Target, a CAP domain-containing protein from Cytophagales: MKKNIIVLLLTVTVFSCDKNDDPQPSTVEDEVLSLINDHRRSLGLANLELNTVIMEEARAHSCQMAEGSVPFGHQGFGDRVKRINEKIDGGASAENVANGYPTPQSVVAGWLNSSGHKKNIEGNYNLTGIGICKKENGTLYYTQIFIKK

Starting antibody Fv: VH: DVQLQESGPSLVKPSQTLSLTCSVTGDSITSGEWSWIRKFPGNRLEYMGYVGDSGNPFYNPSLKSRISITRDTSKNQYYLDLNSVTTEDTATYYCANDGFEYWGQGTLVTVSA VL: DIVLTQSPATLSVTPGNSVSLSCRASQSIKFFLHWYQQKSHESPRLLIKAVLVRASGIPSRFSGSGSGTDFTLSINSVETEDFGMYFCQQSRGKTYTFGGGTKLEIK

This is the structural model for those sequences.
Amino acid sequence: MKKNIIVLLLTVTVFSCDKNDDPQPSTVEDEVLSLINDHRRSLGLANLELNTVIMEEARAHSCQMAEGSVPFGHQGFGDRVKRINEKIDGGASAENVANGYPTPQSVVAGWLNSSGHKKNIEGNYNLTGIGICKKENGTLYYTQIFIKK
Amino acid sequence: DVQLQESGPSLVKPSQTLSLTCSVTGDSITSGEWSWIRKFPGNRLEYMGYVGDSGNPFYNPSLKSRISITRDTSKNQYYLDLNSVTTEDTATYYCANDGFEYWGQGTLVTVSA
Amino acid sequence: DIVLTQSPATLSVTPGNSVSLSCRASQSIKFFLHWYQQKSHESPRLLIKAVLVRASGIPSRFSGSGSGTDFTLSINSVETEDFGMYFCQQSRGKTYTFGGGTKLEIK
């Protein structure tokens, strides 16, 4: 079951990378993960580990939603997990999406005020990735994917 | 638009079970988390719990031995049962969707001999 | 449980003036604080999410501020439709909790 939070994004620019091939999270993506892990630690849960394969899928989905090529929500989630699992061989999975939140603090608070998204954040997962993409009008789109390996 | 509406008795005797129904239109309860909140005299609000995917509930620990939240997806309804009520359970009971964007109108339940 | 304390309990204001309502948490809830309005004979209405973000359809005269344990809801130029109860609610704890409310009434 997928929970839609109806809210918000950031842009992904793969071409702007550099000399190593490892994509790096943006400052905003790092802050979202840090806030998620702060919350998990406050409950005695282990941190989620950033995985770049998952992050790239999350970014792609956020950008597709921001561009309007897919609707806001979870359409295509099965295919995203399938592609992730071609490289990670993971098990259980979940996804949170959002748009319209102007800051990492606000999107995490929004997710935690939704029982379904909160359940995903507090779930038995160990890998995650967060992707943010900005629509032309400035609206931010967020995707977080959770995997249990 | 999503609408929620509470129904059930307005008067319950001490030691009985308080049973309420929330009827939902404009959205399916087969997915998501569907909540109960109550407001006591004096304006104190208490989150009671939800029923979520596959009928799995969450209950406020203060109520855990007395509360049951269930659903019937064929009727698009979910339910509150609160056992062994006392006069301290007198309150207005609200149902609400996940994220608390939509609330029912509320139903006052008085617990009195 | 995380206790939220709202003050004042009652706030009297002449329409057109501005007010600030306080919510204080018993431990840090960072920015996981939300505001609700409840008018007489109505259900609660989500007003502000995550300290700063107005819910859909909420006028810009409503704004929030604060972090950690101290939070403020501000209403700039109060209108007659704004009178009623205001509640804060936190989402950081395992169980959501609400403040005791502030009644905004006409002076």

The site spans a helical stretch around Gln105, Ala109, Leu112 and Asn113, its flanking loops, and the helix carrying Ser115 and Lys119. Target residues have no prefix; H: and L: mark the antibody's heavy and light chains, each numbered sequentially. All structures and binding effects are model predictions, untested by any assay.

Problem: How does the starting design fare with H:S31K in CDR-H1 and L:F31Y in CDR-L1?

Solution: Predicted binding is weaker. H:Ser31 only grazes Met1, while L:Phe31 rests against Leu35, Gln105 and Ala109. The candidate cannot be placed reliably, so neither the added charge nor the hydroxyl can be blamed.

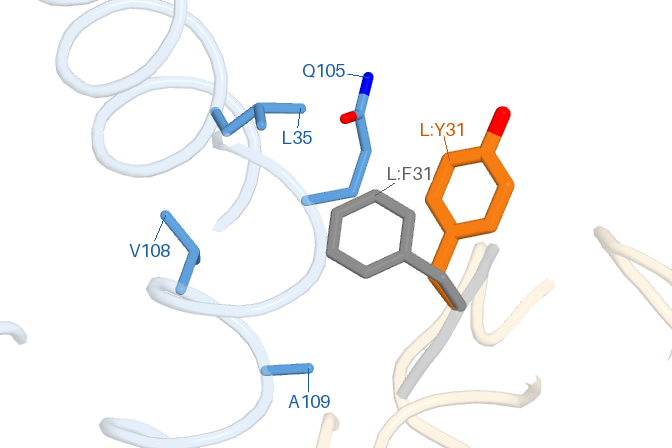
L:F31Y near Leu35, Gln105 and Ala109, with the old side chain gray, the new one orange and target residues blue. Throughout, dashed lines are the polar contacts of just the one model drawn; the text goes by what most predictions agree on, which may be fewer bonds.

Problem: What happens with L:V53I in CDR-L2 and L:S91N in CDR-L3?

Solution: The candidate ranks lower. L:Val53 touches Pro102, and L:Ser91 lies against Asn113 while its backbone hydrogen-bonds to Lys118. Both replacements are larger and might crowd these contacts, but the new pose is uncertain.

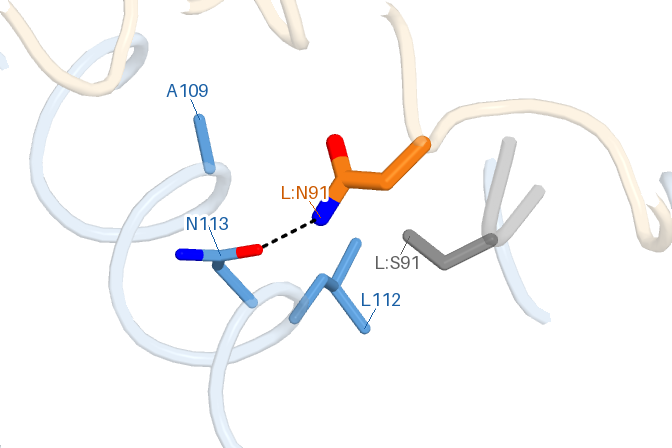
L:S91N with Ala109, Leu112 and Asn113.

Problem: What about H:E33Y in CDR-H1 with H:F100L in CDR-H3?

Solution: The pair is computed to be unfavorable. H:Glu33 contacts Ser115 and hydrogen-bonds to the Gly116 backbone; H:Phe100 just brushes Asn113. A bulky ring may suit Glu33's polar surroundings poorly, though no dependable pose confirms this.

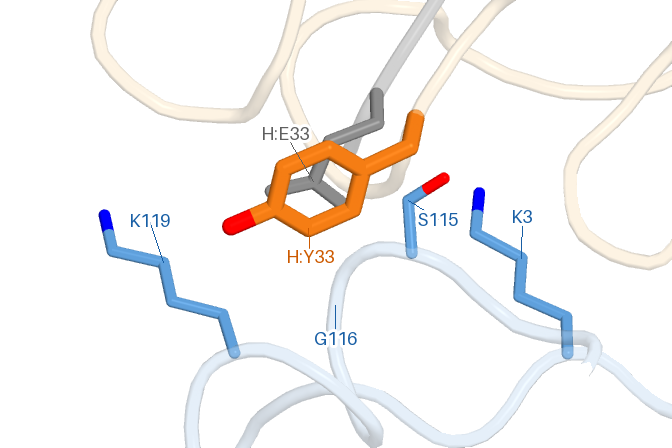
H:E33Y with Ser115, Gly116 and Lys119.

Problem: How does H:F100V perform alongside L:F31Y?

Solution: Predicted binding is stronger, and this becomes the current lead. H:Val100 makes no lasting target contact, and L:Tyr31 keeps only Ala109. The pose shifts: H:Asp53 gains a salt bridge to Lys119 and L:Val53 meets Tyr101. Lost are the hydrogen bonds from H:Glu33 to Gly116 and H:Asp98 to Ser114, and H:Tyr50's contact with Ser115. The gain may reflect this reseating, but neither substitution is isolated.

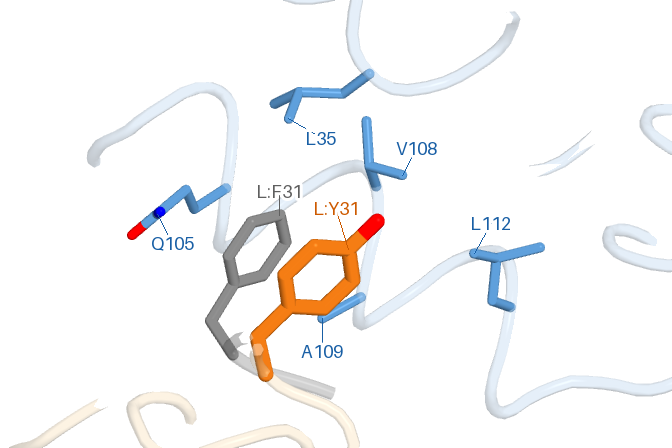
L:F31Y with Gln105, Ala109 and Leu112.

Problem: What does L:F32I, in CDR-L1, do alone?

Solution: It ranks far lower. L:Phe32 leans on Leu112, and with isoleucine no reliable pose emerges. In this background, the smaller, branched side chain may replace the ring's hydrophobic contact poorly.

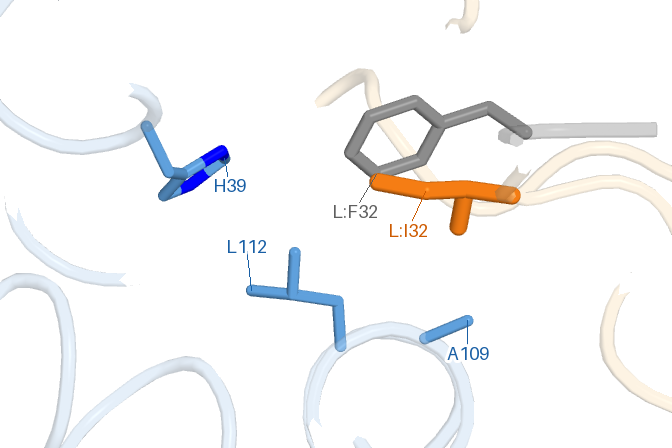
L:F32I with His39, Ala109 and Leu112.

Problem: How does H:D98E in CDR-H3 fare with the reversion L:Y31F?

Solution: Predicted binding is much weaker. H:Asp98 hydrogen-bonds to both the side chain and backbone of Ser115, and L:Tyr31 touches Ala109. Glutamate keeps the charge but reaches farther, possibly spoiling that geometry; the candidate's pose is unresolved.

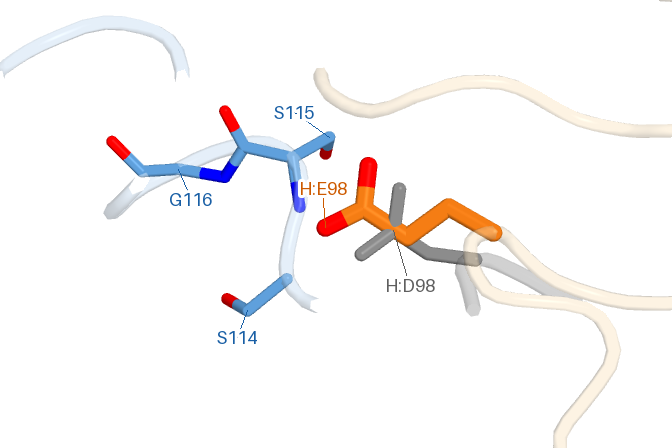
H:D98E laid onto the earlier design's pose, with Ser114, Ser115 and Gly116.

Problem: What is the effect of L:R92L in CDR-L3?

Solution: It is computed to be favorable and joins the current lead. Neither arginine nor leucine holds a steady target contact, so direct contacts do not explain the gain from this single substitution.

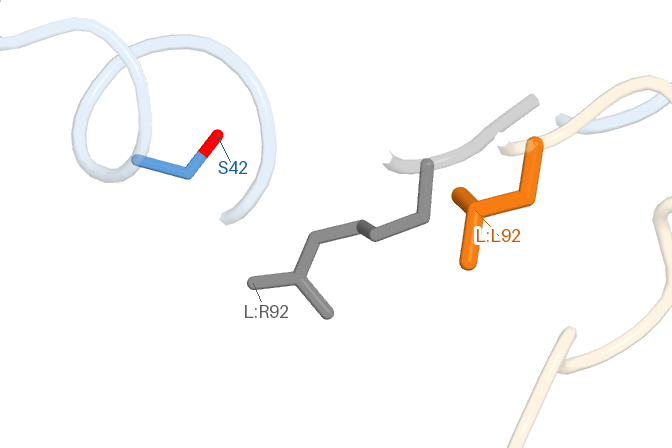
L:R92L with Ser42.

Problem: What if H:D98E is paired with L:L52A in CDR-L2?

Solution: The candidate falls far below the current lead. Its pose is uncertain, but alanine shortens a side chain that rests on Pro102, and glutamate again alters Ser115's hydrogen-bond partner. Both H:D98E candidates fare badly, suggesting that aspartate's length matters, although each carries another substitution.

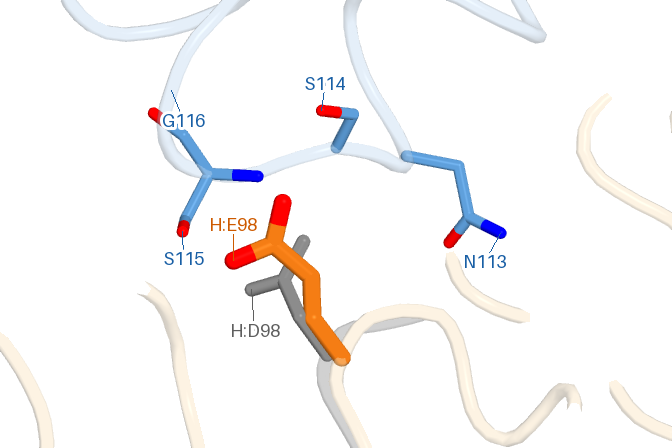
H:D98E laid onto the earlier design's pose, with Asn113, Ser114 and Ser115.

Problem: How do H:E33Q and L:Y31F compare with the current lead?

Solution: Predicted binding is about unchanged, and the current lead stays. H:Gln33 still touches Ser115, and L:Phe31 lies against Gln105, as the tyrosine now does. Unless their effects cancel, neither the charge nor the hydroxyl seems essential.

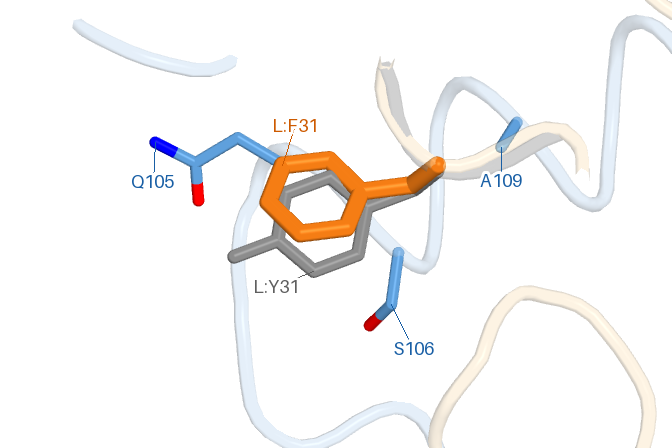
L:Y31F with Gln105, Ser106 and Ala109, the old binder laid onto the new pose.

Problem: What follows from H:E33K with L:F32A?

Solution: Together they are computed to be highly unfavorable. Where H:Glu33 contacts Ser115, lysine brings positive charge close to Lys118. L:Ala32 hardly reaches Ala109, whereas phenylalanine covers Ala109 and Leu112. Repulsion and lost hydrophobic packing could both contribute.

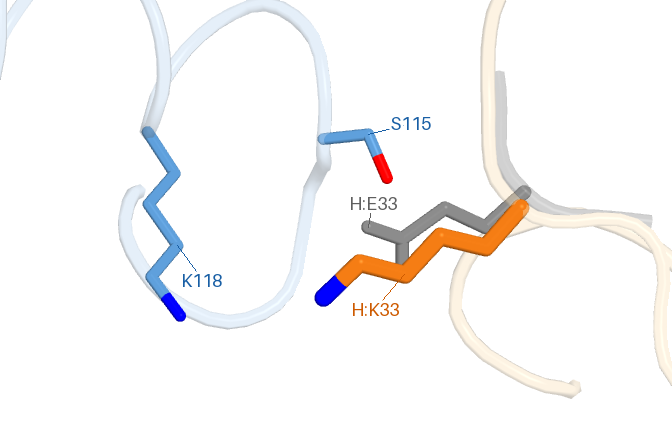
H:E33K with Ser115 and Lys118.

Problem: How does H:E33L do by itself?

Solution: It ranks lower. Leucine keeps the contact with Ser115, so contact alone is not enough. Since glutamine appears tolerated, this spot probably prefers a polar group to a hydrocarbon.

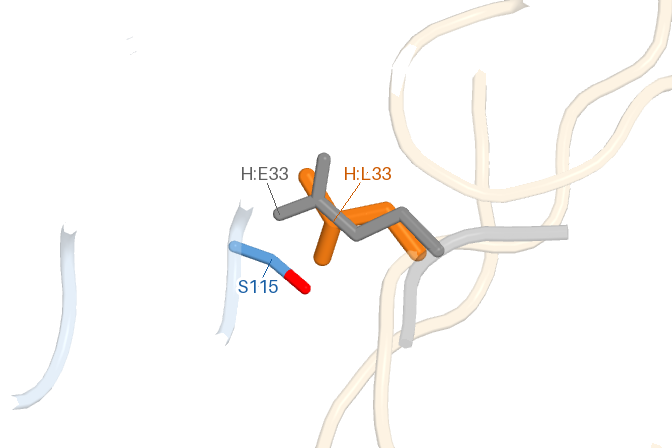
H:E33L with Ser115.

Problem: What results from H:D53G in CDR-H2 with L:Y31K?

Solution: Predicted binding is far weaker, with no trustworthy pose. Glycine removes the carboxylate that pairs with Lys119, and lysine replaces the ring against Gln105. Either loss could account for the drop.

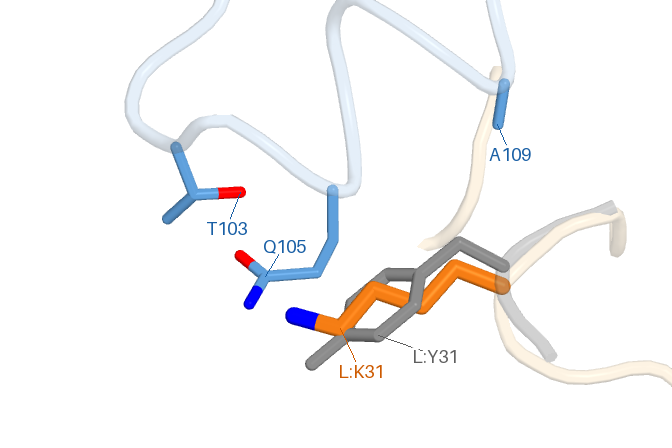
L:Y31K laid onto the earlier design's pose, with Thr103, Gln105 and Ala109.

Problem: How does L:F32I fare alongside L:L52E?

Solution: The candidate ranks higher and becomes the current lead. L:Ile32 keeps the contacts with Ala109 and Leu112. L:Glu52 still touches Pro102, but also reaches Ser106 and hydrogen-bonds to Thr103. Asn113 gains hydrogen bonds from L:His34 and the H:Gly99 backbone, and L:Lys49 meets Tyr101. Glutamate plausibly suits this hydroxyl-bearing patch, but it is never tested alone. The contrast with L:F32I by itself, before L:R92L, suggests that isoleucine depends on its background.

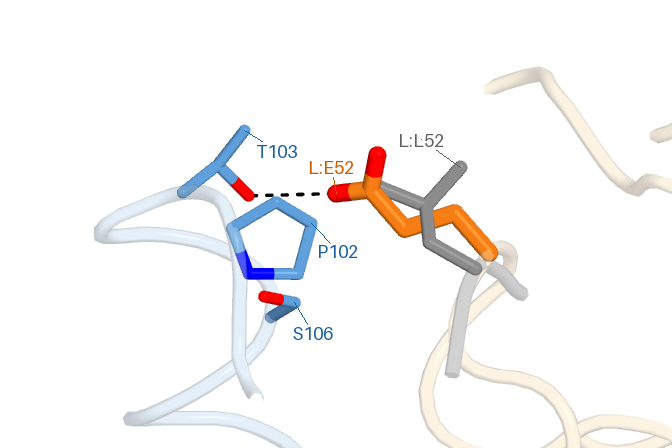
L:L52E with Pro102, Thr103 and Ser106.

Problem: What about H:S54E in CDR-H2 with L:T95P in CDR-L3?

Solution: Predicted binding is stronger, and both enter the current lead. Neither position steadily touches the target before or after. Proline might stiffen its loop, but the contacts offer no explanation.

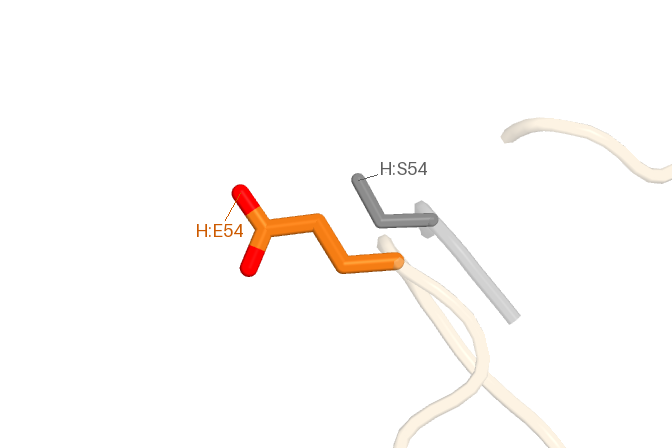
H:S54E, with no target residue close enough to be drawn.

Problem: What does H:G99N in CDR-H3 do?

Solution: It is computed to be unfavorable. Glycine's backbone hydrogen bond to Asn113 gives way to simple packing by the asparagine. Glycine's small size or flexibility probably allows that bond to form.

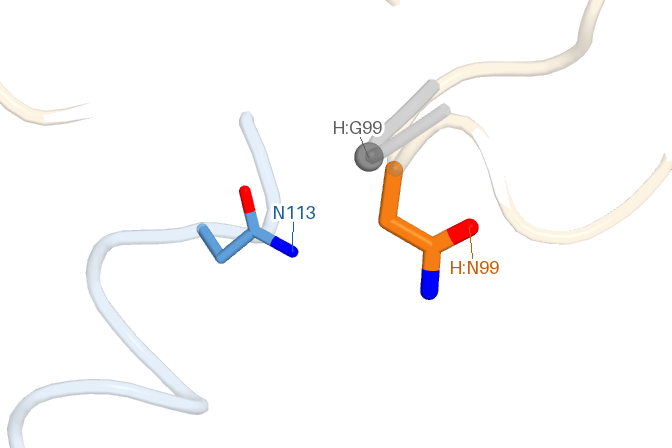
H:G99N with Asn113.

The best design carries H:S54E, H:F100V, L:F31Y, L:F32I, L:L52E, L:R92L and L:T95P. It ranks far above the start, with a confidently predicted interface.

Final sequence: VH: DVQLQESGPSLVKPSQTLSLTCSVTGDSITSGEWSWIRKFPGNRLEYMGYVGDEGNPFYNPSLKSRISITRDTSKNQYYLDLNSVTTEDTATYYCANDGVEYWGQGTLVTVSA VL: DIVLTQSPATLSVTPGNSVSLSCRASQSIKYILHWYQQKSHESPRLLIKAVEVRASGIPSRFSGSGSGTDFTLSINSVETEDFGMYFCQQSLGKPYTFGGGTKLEIK

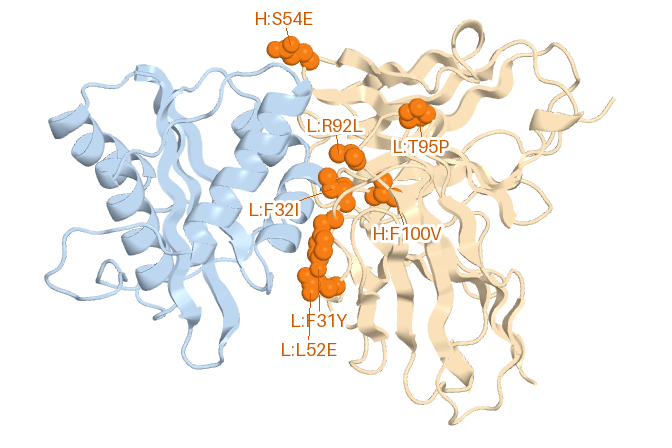
The final complex, with the target pale blue, the binder pale orange and side chains that differ from the start as orange spheres.

The predictions favor a hydrophobic contact surrounded by well-placed polar groups. Ala109 and Leu112 take a sizable nonpolar side chain at L:32, either phenylalanine or, in a suitable background, isoleucine. Gln105 accepts an aromatic ring at L:31. Asn113 draws hydrogen bonds from L:His34, L:Ser91 and the backbone of H:Gly99. Ser115 pairs with the short carboxylate of H:Asp98 and accepts glutamate or glutamine at H:33. Acidic side chains meet Lys119 from H:Asp53 and Thr103 from L:Glu52, while L:Val53 rests on Tyr101.

The predictions argue against leucine at H:33 and asparagine at H:99. On evidence from paired substitutions only, they also discourage lysine or tyrosine at H:33, lengthening H:Asp98, removing the charge of H:Asp53, lysine at L:31, and alanine at L:32 or L:52.